How can a binder grip a surface where greasy side chains lie scattered among charged and polar ones? Covering the hydrocarbon is favorable, but each polar group taken out of water needs a new partner. That was the problem posed by a largely helical site on a type II toxin-antitoxin system RelE/ParE family toxin from Bacteroidota.

The target sequence: MAYRLQFFDEVIVDIQEAKNWYKEQKDGLEIKFSLAVEIALERITKFPTAYSIRYKNIRLIYTKTFPYVIHYYVDELHQLVVITAIVHRKRHPDTARKRV

The starting binder, a nanobody: EVQLLESGGGEVQPGGSLRLSCAASGFTFSDYIMSWYRQAPGKQREWVSTILSSGRTRYAESVKGRFTISRDNAKNTLYLQMSSLRAEDTAVYYCAAFNGRVISPAGLRRLLLGYWGQGTLVTVKP

The predicted pose of the binder on its target:
């Protein structure tokens, strides 16, 4: 039984910014980026605790092909995977960490 | 019933300014992030700007320094102040509201399910 997803509101903007940037680089690249994120999200909804905790209660999964990191925690009580950030691998670590 | 109603579009000369408004009803406005998108003829809809409930803002690179997004939670209204307008800014501008609830990961290509307005036309004359 797969967990459900919930996003912090900041994650919606994380996605909007990344898609806009990739579209400006090449039409269609934003679609490939979105697919890479979807694949990672599908994995953590099926296997929410497959990756170890890195700080506080937050776990990380990296997207394939694209240099992005998905930050999330697991709410076992409500069977939720809560996404707190989707940010470029080189972004300052405080960007995601100060959201929690 | 959720409604988002854009206004303030019109014709303007290059270098001119316009202020768009979006009146929202039928949901708790302050709980949503609010965005502007635009669609030029023959093109796909593109993101312009977003304002979080906290007041933090983000902009597409093509509009940074020229457009300012703001919100008035007391009036349930979203704004876009556009200045230094160019011919390439000609588009239908859409107001959109989102929150972070997603039932499955398959929705990203359909993108975050949100509420959308009917749009307001901005024309920058050649």
């Amino acid at each position: 039984m797969a967990y459900r997803l919930q996003f912090f509101d900041e994650v919606i903007v994380d996605i909007q910014e990344a898609k806009n940037w990739y579209k400006e680089q090449k039409d269609g690249l934003e679609i490939k980026f979105s697919l890479a994120v979807e694949i990672a999200l599908e994995r953590i909804t099926k296997f929410p605790t497959a990756y170890s905790i890195r700080y506080k209660n937050i776990r990380l999964i990296y997207t394939k092909t694209f240099p992005y990191v998905i930050h999330y925690y697991v709410d076992e009580l409500h069977q939720l995977v809560v996404i707190t950030a989707i940010v470029h691998r080189k972004r300052h670590p405080d960007t995601a960490r100060k959201r929690v | 019933e959720v409604q988002l109603l854009e206004s303030g579009g019109g014709e303007v000369q290059p270098g001119g300014s316009l202020r768009l408004s979006c009146a929202a009803s039928g949901f708790t406005f302050s709980d949503y992030i609010m965005s502007w998108y635009r669609q030029a003829p023959g093109k796909q809809r593109e993101w312009v700007s977003t304002i979080l409930s906290s007041g933090r803002t983000r902009y597409a690179e093509s509009v940074k320094g020229r457009f300012t997004i703001s919100r008035d939670n007391a009036k349930n209204t979203l704004y876009l102040q556009m200045s230094s307008l160019r011919a390439e800014d000609t588009a239908v501008y859409y107001c959109a509201a989102f929150n972070g609830r997603v039932i499955s990961p398959a929705g990203l290509r359909r993108l975050l399910l949100g509420y959308w307005g009917q749009g307001t036309l901005v024309t920058v004359k050649p």

Residues are numbered sequentially along each chain, not by an antibody scheme. Every structure and change in binding here is a computed prediction, not an observation. Each round began from the best design so far, which we will call the baseline.

## Round 1: Asn99 and Gly100

We begin in the binder's CDR3, with Asn99 to Lys and Gly100 to Phe. Asn99 only grazed the target, while Gly100 made backbone hydrogen bonds to target Phe7 and Asp9.

Predicted binding was about the same, and the baseline stayed. Lys99 found no steady partner, and Phe100 exchanged those hydrogen bonds for packing against target Phe7, Val11 and Ile12. Gains and losses may have cancelled, though the two substitutions could not be judged separately.

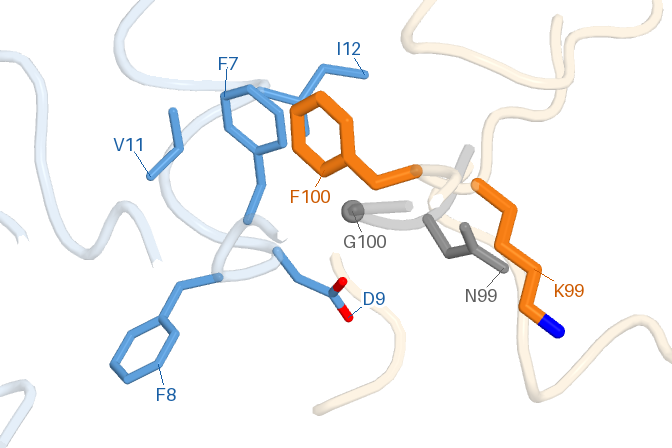
Gly100 to Phe and Asn99 to Lys, with old side chains in gray, new ones in orange, and target Phe7, Phe8, Asp9, Val11 and Ile12 in blue. Throughout, dashed lines are the polar contacts of just the one model drawn; the text goes by what most predictions agree on, which may be fewer bonds.

## Round 2: Gly100

Gly100 to Val changed the same backbone-bonded glycine, this time alone. The variant scored below the baseline. Valine rested against target Phe7 and Ile12, but both hydrogen bonds were gone, and its modest packing apparently did not make up for disturbing the loop.

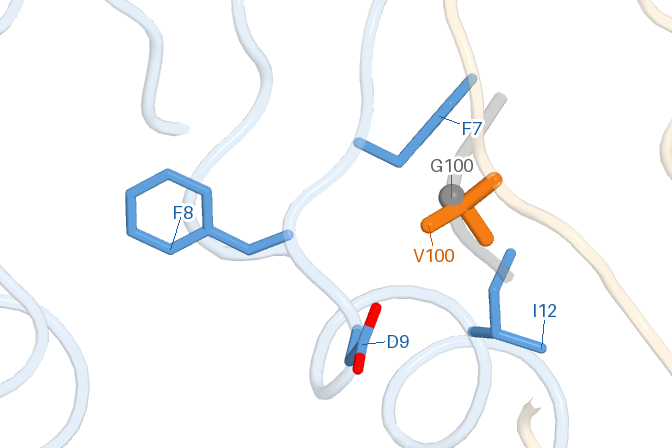
Gly100 to Val, beside target Phe7, Phe8, Asp9 and Ile12.

## Round 3: Arg109

Further along CDR3 came Arg109 to Ala. The arginine had engaged target Glu38 through packing, a salt bridge and a backbone hydrogen bond.

Predicted binding was stronger, and this became the baseline. Alanine hardly reached Glu38, but binder Leu108 gained packing with target Ile15 and Ser34, and binder Leu111 with target Ile12. Exposed salt bridges are often worth little in water, and giving this one up probably let the neighboring leucines settle better.

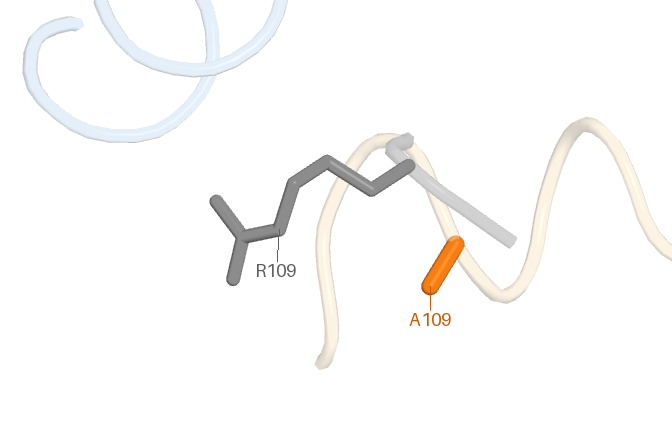
Arg109 to Ala, with the old binder overlaid on the new pose and no target residue near enough to draw.

## Round 4: Thr50

Thr50 to Leu altered a CDR2 residue that lay against target Val13 and hydrogen-bonded to target Gln16. The design scored far below the baseline.

Leucine kept the Val13 contact but had no hydroxyl to offer Gln16, which also lost its bonds to binder Ser35 and Trp47. The likely cost was a polar amide left in the interface with too few partners.

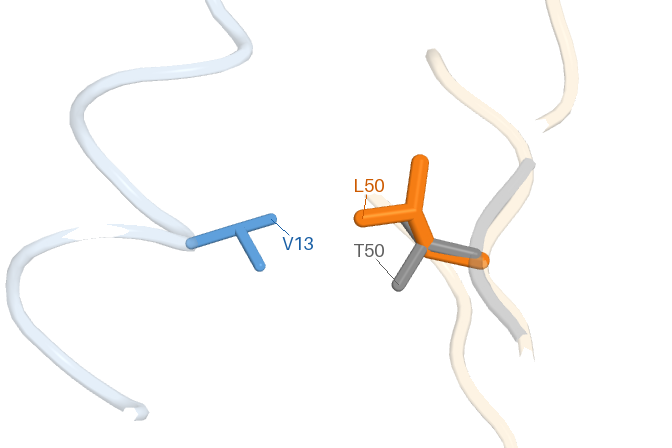
Thr50 to Leu near target Val13, with the old binder overlaid on the new pose.

## Round 5: Gly100

Gly100 to Asp placed a charge where the binder's backbone bonded to target Phe7 and Asp9. Predicted binding was far weaker.

Asp100 made no lasting contact, binder Arg101 took over the backbone bond to Phe7, and binder Phe98 came away from target Ile12. Repulsion from Asp9, together with the loss of glycine's flexibility, may have displaced the loop.

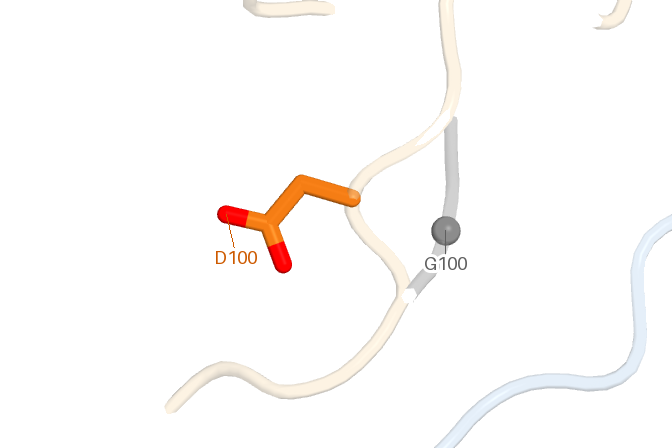
Gly100 to Asp, with the old binder superposed on the new pose and no target residue within drawing range.

## Round 6: Ile33 and Leu108

This round combined Ile33 to Val in CDR1 with Leu108 to Ile in CDR3. Ile33 had touched target Asp9 and Ile12, and Leu108 had covered target Ile15, Ser34, Val37 and Glu38.

The pair scored above the baseline, and both were carried forward. Val33 kept the same partners, while Ile108 moved to target Glu42 and binder Leu111 left Ile12 to cover Ser34, Val37 and Glu38. An easier fit at position 33 or the repacked loop could have been responsible.

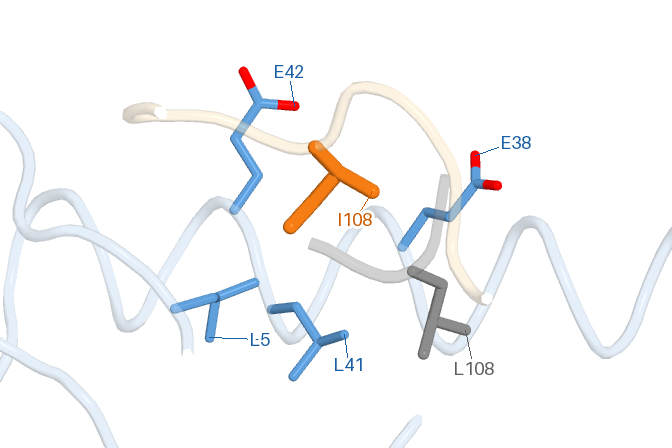
Leu108 to Ile among target Leu5, Glu38, Leu41 and Glu42, with the old binder overlaid on the new pose.

## Round 7: Val33 and Ala106

Next came Val33 to Tyr and Ala106 to Thr. Val33 sat against target Asp9 and Ile12, whereas Ala106, in CDR3, only brushed target Ala2 and Arg4.

The variant scored far below the baseline. It could not be placed reliably on the target, so there were no new contacts to interpret. Crowding by the tyrosine ring was plausible, but the threonine could not be ruled out.

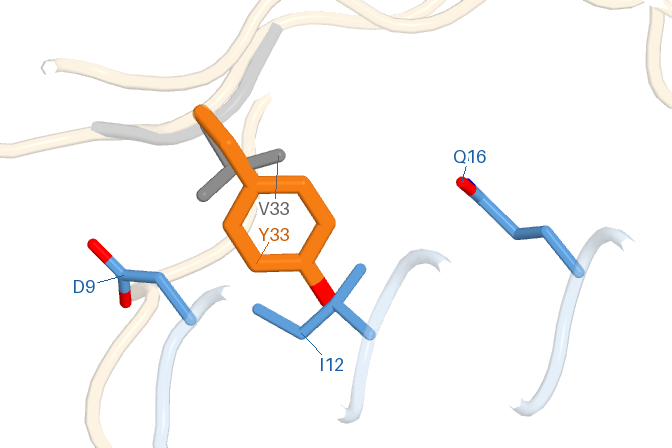
Val33 to Tyr, with the variant laid onto the earlier pose beside target Asp9, Ile12 and Gln16.

## Round 8: Gly100

Gly100 to Val was now tried on the updated baseline, where glycine still bonded to target Phe7 and Asp9. Predicted binding was far weaker.

Valine packed against Phe7 and Ile12 and even kept the backbone bond to Phe7, so breaking that bond could not be the whole explanation. The binder shifted and its Arg101 lost a backbone bond to target Gln6, suggesting that a side chain branched so near the backbone fitted poorly here.

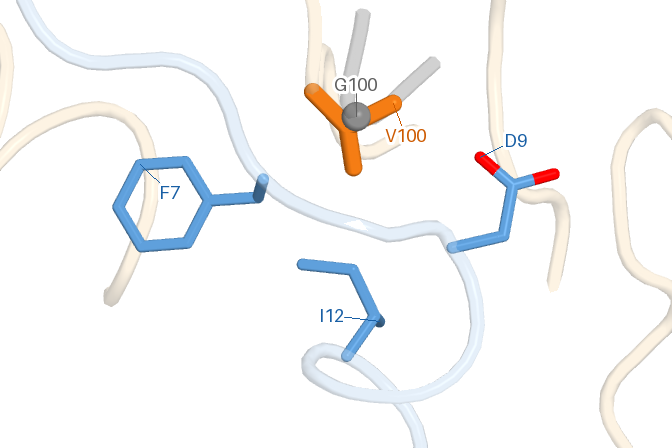
Gly100 to Val, with target Phe7, Asp9 and Ile12.

## Round 9: Val33

Val33 to His put a polar ring in place of the small side chain touching target Asp9 and Ile12. It scored far below the baseline.

Histidine hydrogen-bonded to Asp9 but lost Ile12, the pose moved, and binder Gly100 lost both backbone bonds. The new bond seemed to come at the expense of the surrounding fit.

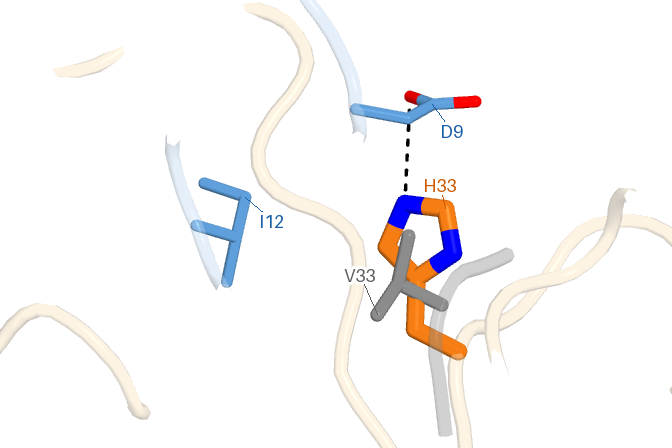
Val33 to His, next to target Asp9 and Ile12.

## Round 10: Leu52

In CDR2, Leu52 to Arg replaced a side chain resting on target Val13. Predicted binding was far weaker.

Arginine lay against target Asp9 without forming a salt bridge. The binder changed position, and its Ser35, Tyr37 and Trp47 all lost their bonds to target Gln16. Even with acidic residues nearby, the long cation apparently could not fit without disrupting that network.

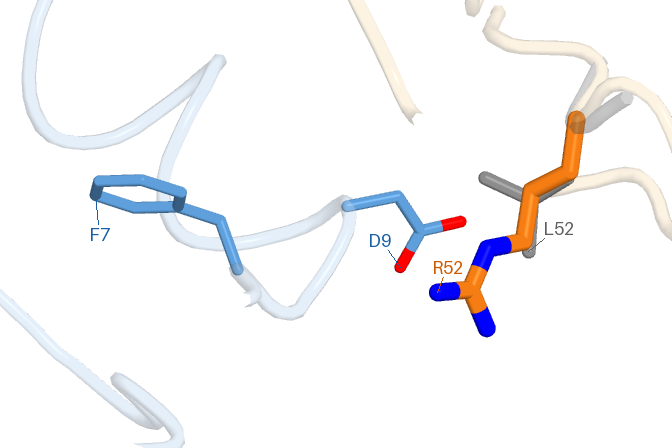
Leu52 to Arg near target Phe7 and Asp9, with the old binder superposed on the new pose.

## Round 11: Ser104

Ser104 to Pro changed a CDR3 residue that packed against target Leu5 and shared a backbone hydrogen bond with it. The design scored above the baseline and replaced it.

Proline itself only skimmed target Arg4 and Leu5. However, binder Pro105 now met target Phe7, binder Leu52 reached target Glu10, and binder Gln44 bonded to target Lys23, although Gly100 lost its bond to Asp9. Proline restricts the backbone, and may have held the loop in a shape that suited the wider interface.

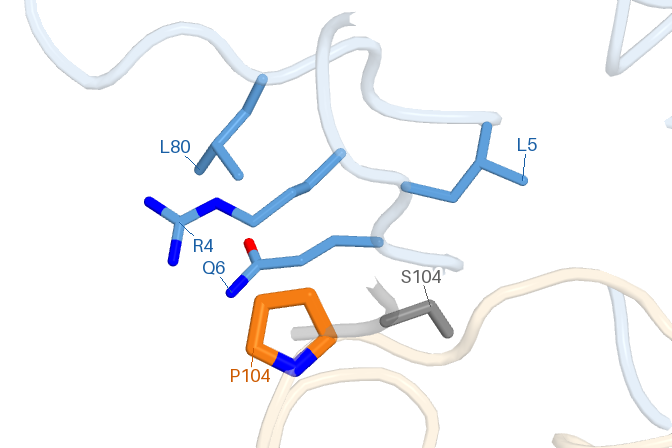
Ser104 to Pro, with target Arg4, Leu5, Gln6 and Leu80.

## Round 12: Ser53

Ser53 to Thr added a methyl group to a CDR2 residue hydrogen-bonded to target Asp9. Predicted binding was essentially unchanged, and serine stayed. Threonine made the same bond, so either hydroxyl seemed to serve.

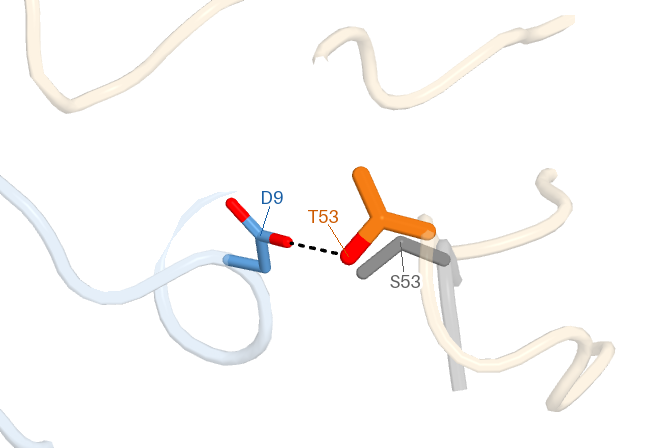
Ser53 to Thr, beside target Asp9.

## Round 13: Leu52

Leu52 to Asp came next, with the leucine now lying against target Asp9 and Glu10. Predicted binding was weaker.

Aspartate scarcely contacted Asp9, and the pose shifted. A carboxylate was probably repelled by the two acids, and like arginine it gave up leucine's uncharged packing surface.

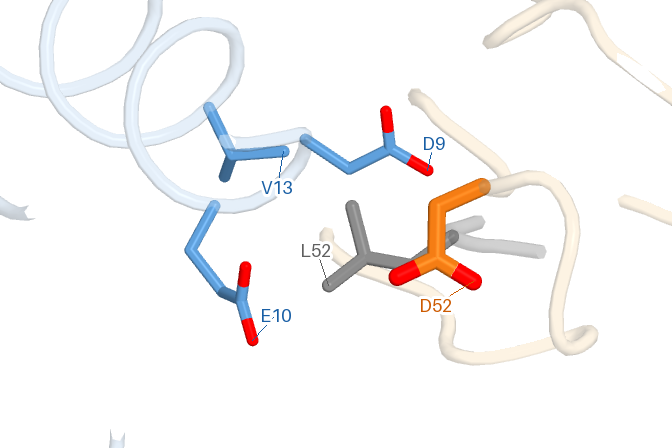
Leu52 to Asp, with target Asp9, Glu10 and Val13.

## Round 14: Pro105 and Ile108

Pro105 to Ala was paired with Ile108 to Thr. Both CDR3 residues touched target Phe7, and Ile108 by now also covered target Ile15, Ser34, Val37 and Glu38.

The variant scored level with the baseline and was not kept. Neither new residue held a steady contact, but binder Leu111 moved onto Ile15 and Ser34, and binder Ile103 onto target Leu5. Hydrophobic neighbors appeared to compensate.

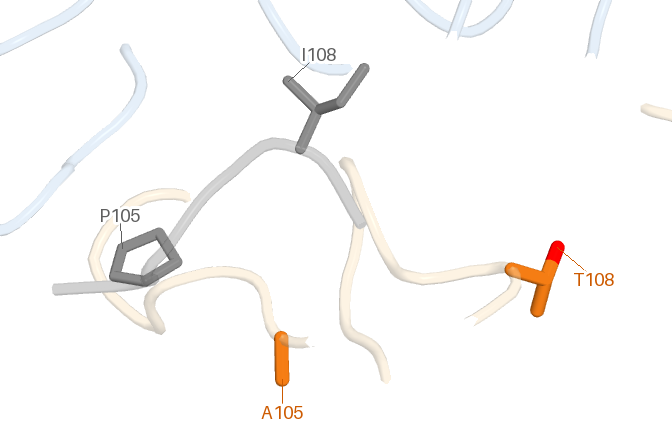
Ile108 to Thr and Pro105 to Ala, with the old binder overlaid on the new pose and no target residue close enough to show.

## Round 15: Ile108

Ile108 to Asn put an amide in place of the hydrocarbon spanning that same target patch. Predicted binding was about the same, so isoleucine remained.

Asparagine only grazed target Glu38, while binder Ile103 picked up target Leu5 and Phe7. Again the loop seemed able to repack, so a residue with many contacts was not necessarily indispensable.

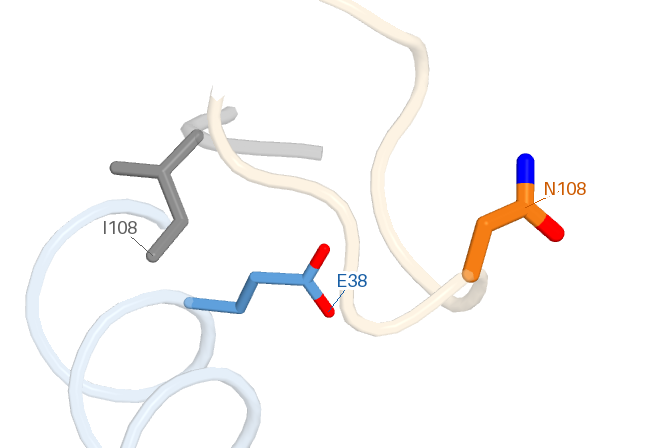
Ile108 to Asn near target Glu38, with the old binder overlaid on the new pose.

## Round 16: Thr50

Thr50 to Leu was repeated on the current baseline, where threonine still touched target Val13 and bonded to target Gln16. It scored far below the baseline.

Leucine packed against both residues, but the pose moved and binder Ser35 and Trp47 again lost their Gln16 bonds. Covering the amide appeared to be no substitute for hydrogen bonding to it.

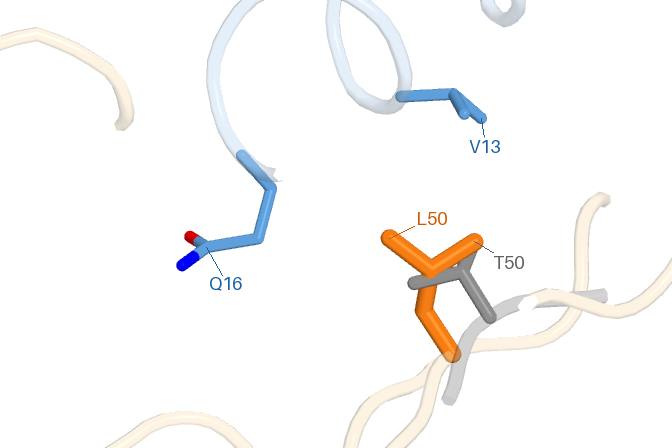
Thr50 to Leu, against target Val13 and Gln16.

## Round 17: Pro105

Pro105 to Lys exchanged the ring touching target Phe7 for a flexible, charged chain. The design scored on a par with the baseline, which was retained.

Lysine just brushed target Ala2, while binder Ile103 took up Phe7 and binder Leu111 reached target Ser34 and Val37. Other loop residues had probably filled in once more.

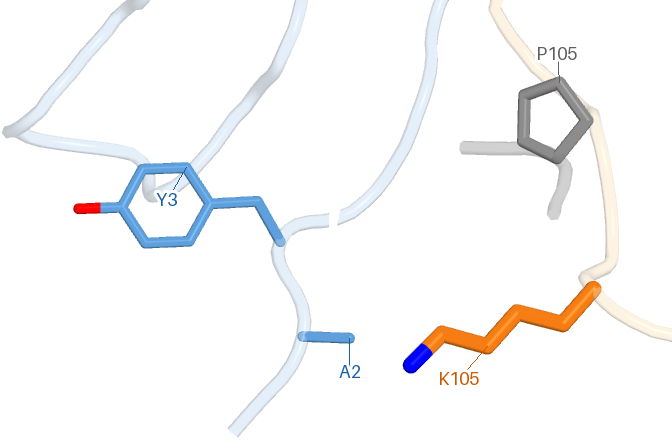
Pro105 to Lys near target Ala2 and Tyr3, with the old binder superposed on the new pose.

## Round 18: Ser35

Ser35 to Gln lengthened a CDR1 side chain that hydrogen-bonded to target Gln16. Predicted binding was far weaker.

The new glutamine made almost no contact with Gln16, the binder shifted, and its Pro105 and Ile108 left target Phe7. Polarity alone was apparently not enough, and the position likely needed serine's short reach.

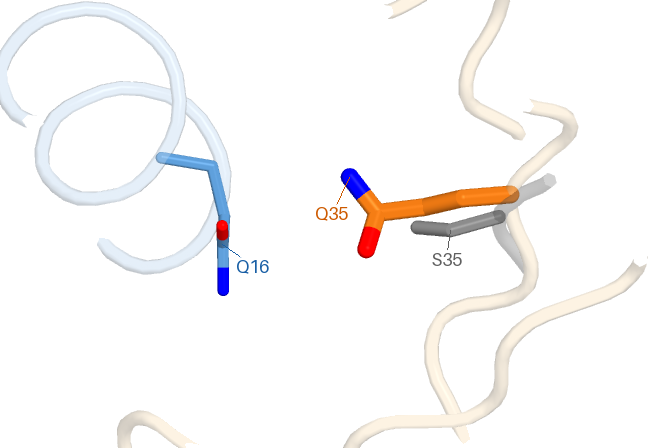
Ser35 to Gln, beside target Gln16.

## Round 19: Phe98

Phe98 to Trp enlarged a CDR3 ring that sat on target Ile12. The variant scored below the baseline.

Tryptophan kept Ile12 and added target Phe7 and Asp9, but binder Gln44 and Arg101 lost their bonds to target Lys23 and Gln6. The bigger ring may have strained the fit, though the contacts alone did not settle why.

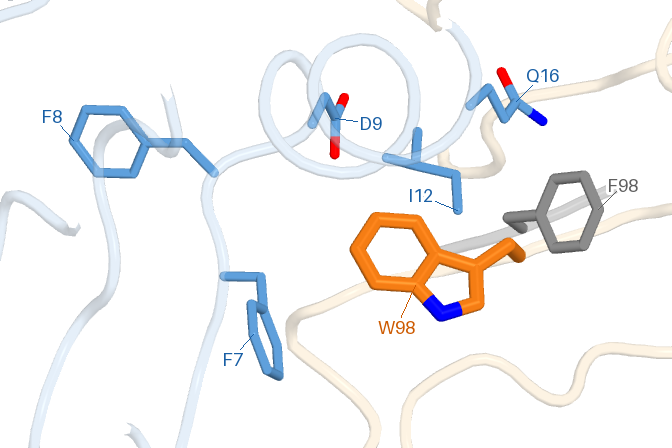
Phe98 to Trp, among target Phe7, Phe8, Asp9, Ile12 and Gln16.

## What the predictions favored

The best design came from round 11 and scored far above the start. It carried Ile33 to Val, Ser104 to Pro, Leu108 to Ile and Arg109 to Ala.

Its sequence: EVQLLESGGGEVQPGGSLRLSCAASGFTFSDYVMSWYRQAPGKQREWVSTILSSGRTRYAESVKGRFTISRDNAKNTLYLQMSSLRAEDTAVYYCAAFNGRVIPPAGIARLLLGYWGQGTLVTVKP

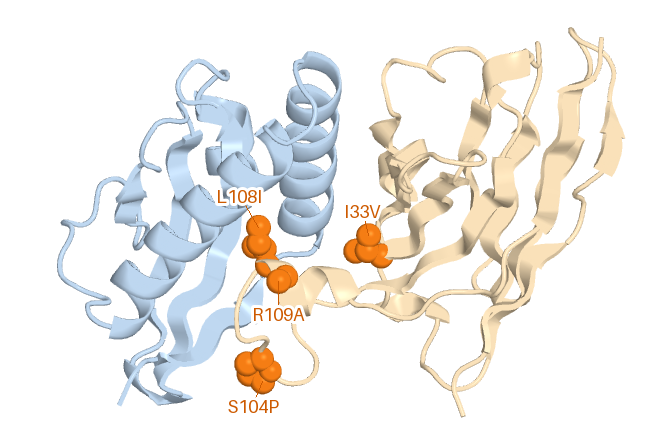
The final complex, with the target in pale blue, the binder in pale orange, and side chains that differ from the start as orange spheres.

The predictions favored a closely fitted polar center, with binder Ser35, Tyr37, Trp47 and Thr50 hydrogen-bonded to target Gln16, and short hydroxyl side chains at 35 and 50. Beside it, over target Asp9, Glu10 and Ile12, they favored uncharged binder residues of the proper size: a small aliphatic at 33, leucine at 52 and phenylalanine at 98. Serine or threonine served at 53, and nothing tried improved on glycine at 100, whose backbone paired with target Phe7.

The later part of CDR3 was more forgiving. Proline at 104 and alanine at 109 were preferred, while 105 and 108 could vary, apparently because binder Ile103 and Leu111 could supply hydrophobic packing instead. The substitutions to avoid, by these predictions, were a charge at 52, valine or aspartate at 100, a ring at 33, extra bulk at 35 or 98, and any that deprived target Gln16 of its hydrogen-bond partners.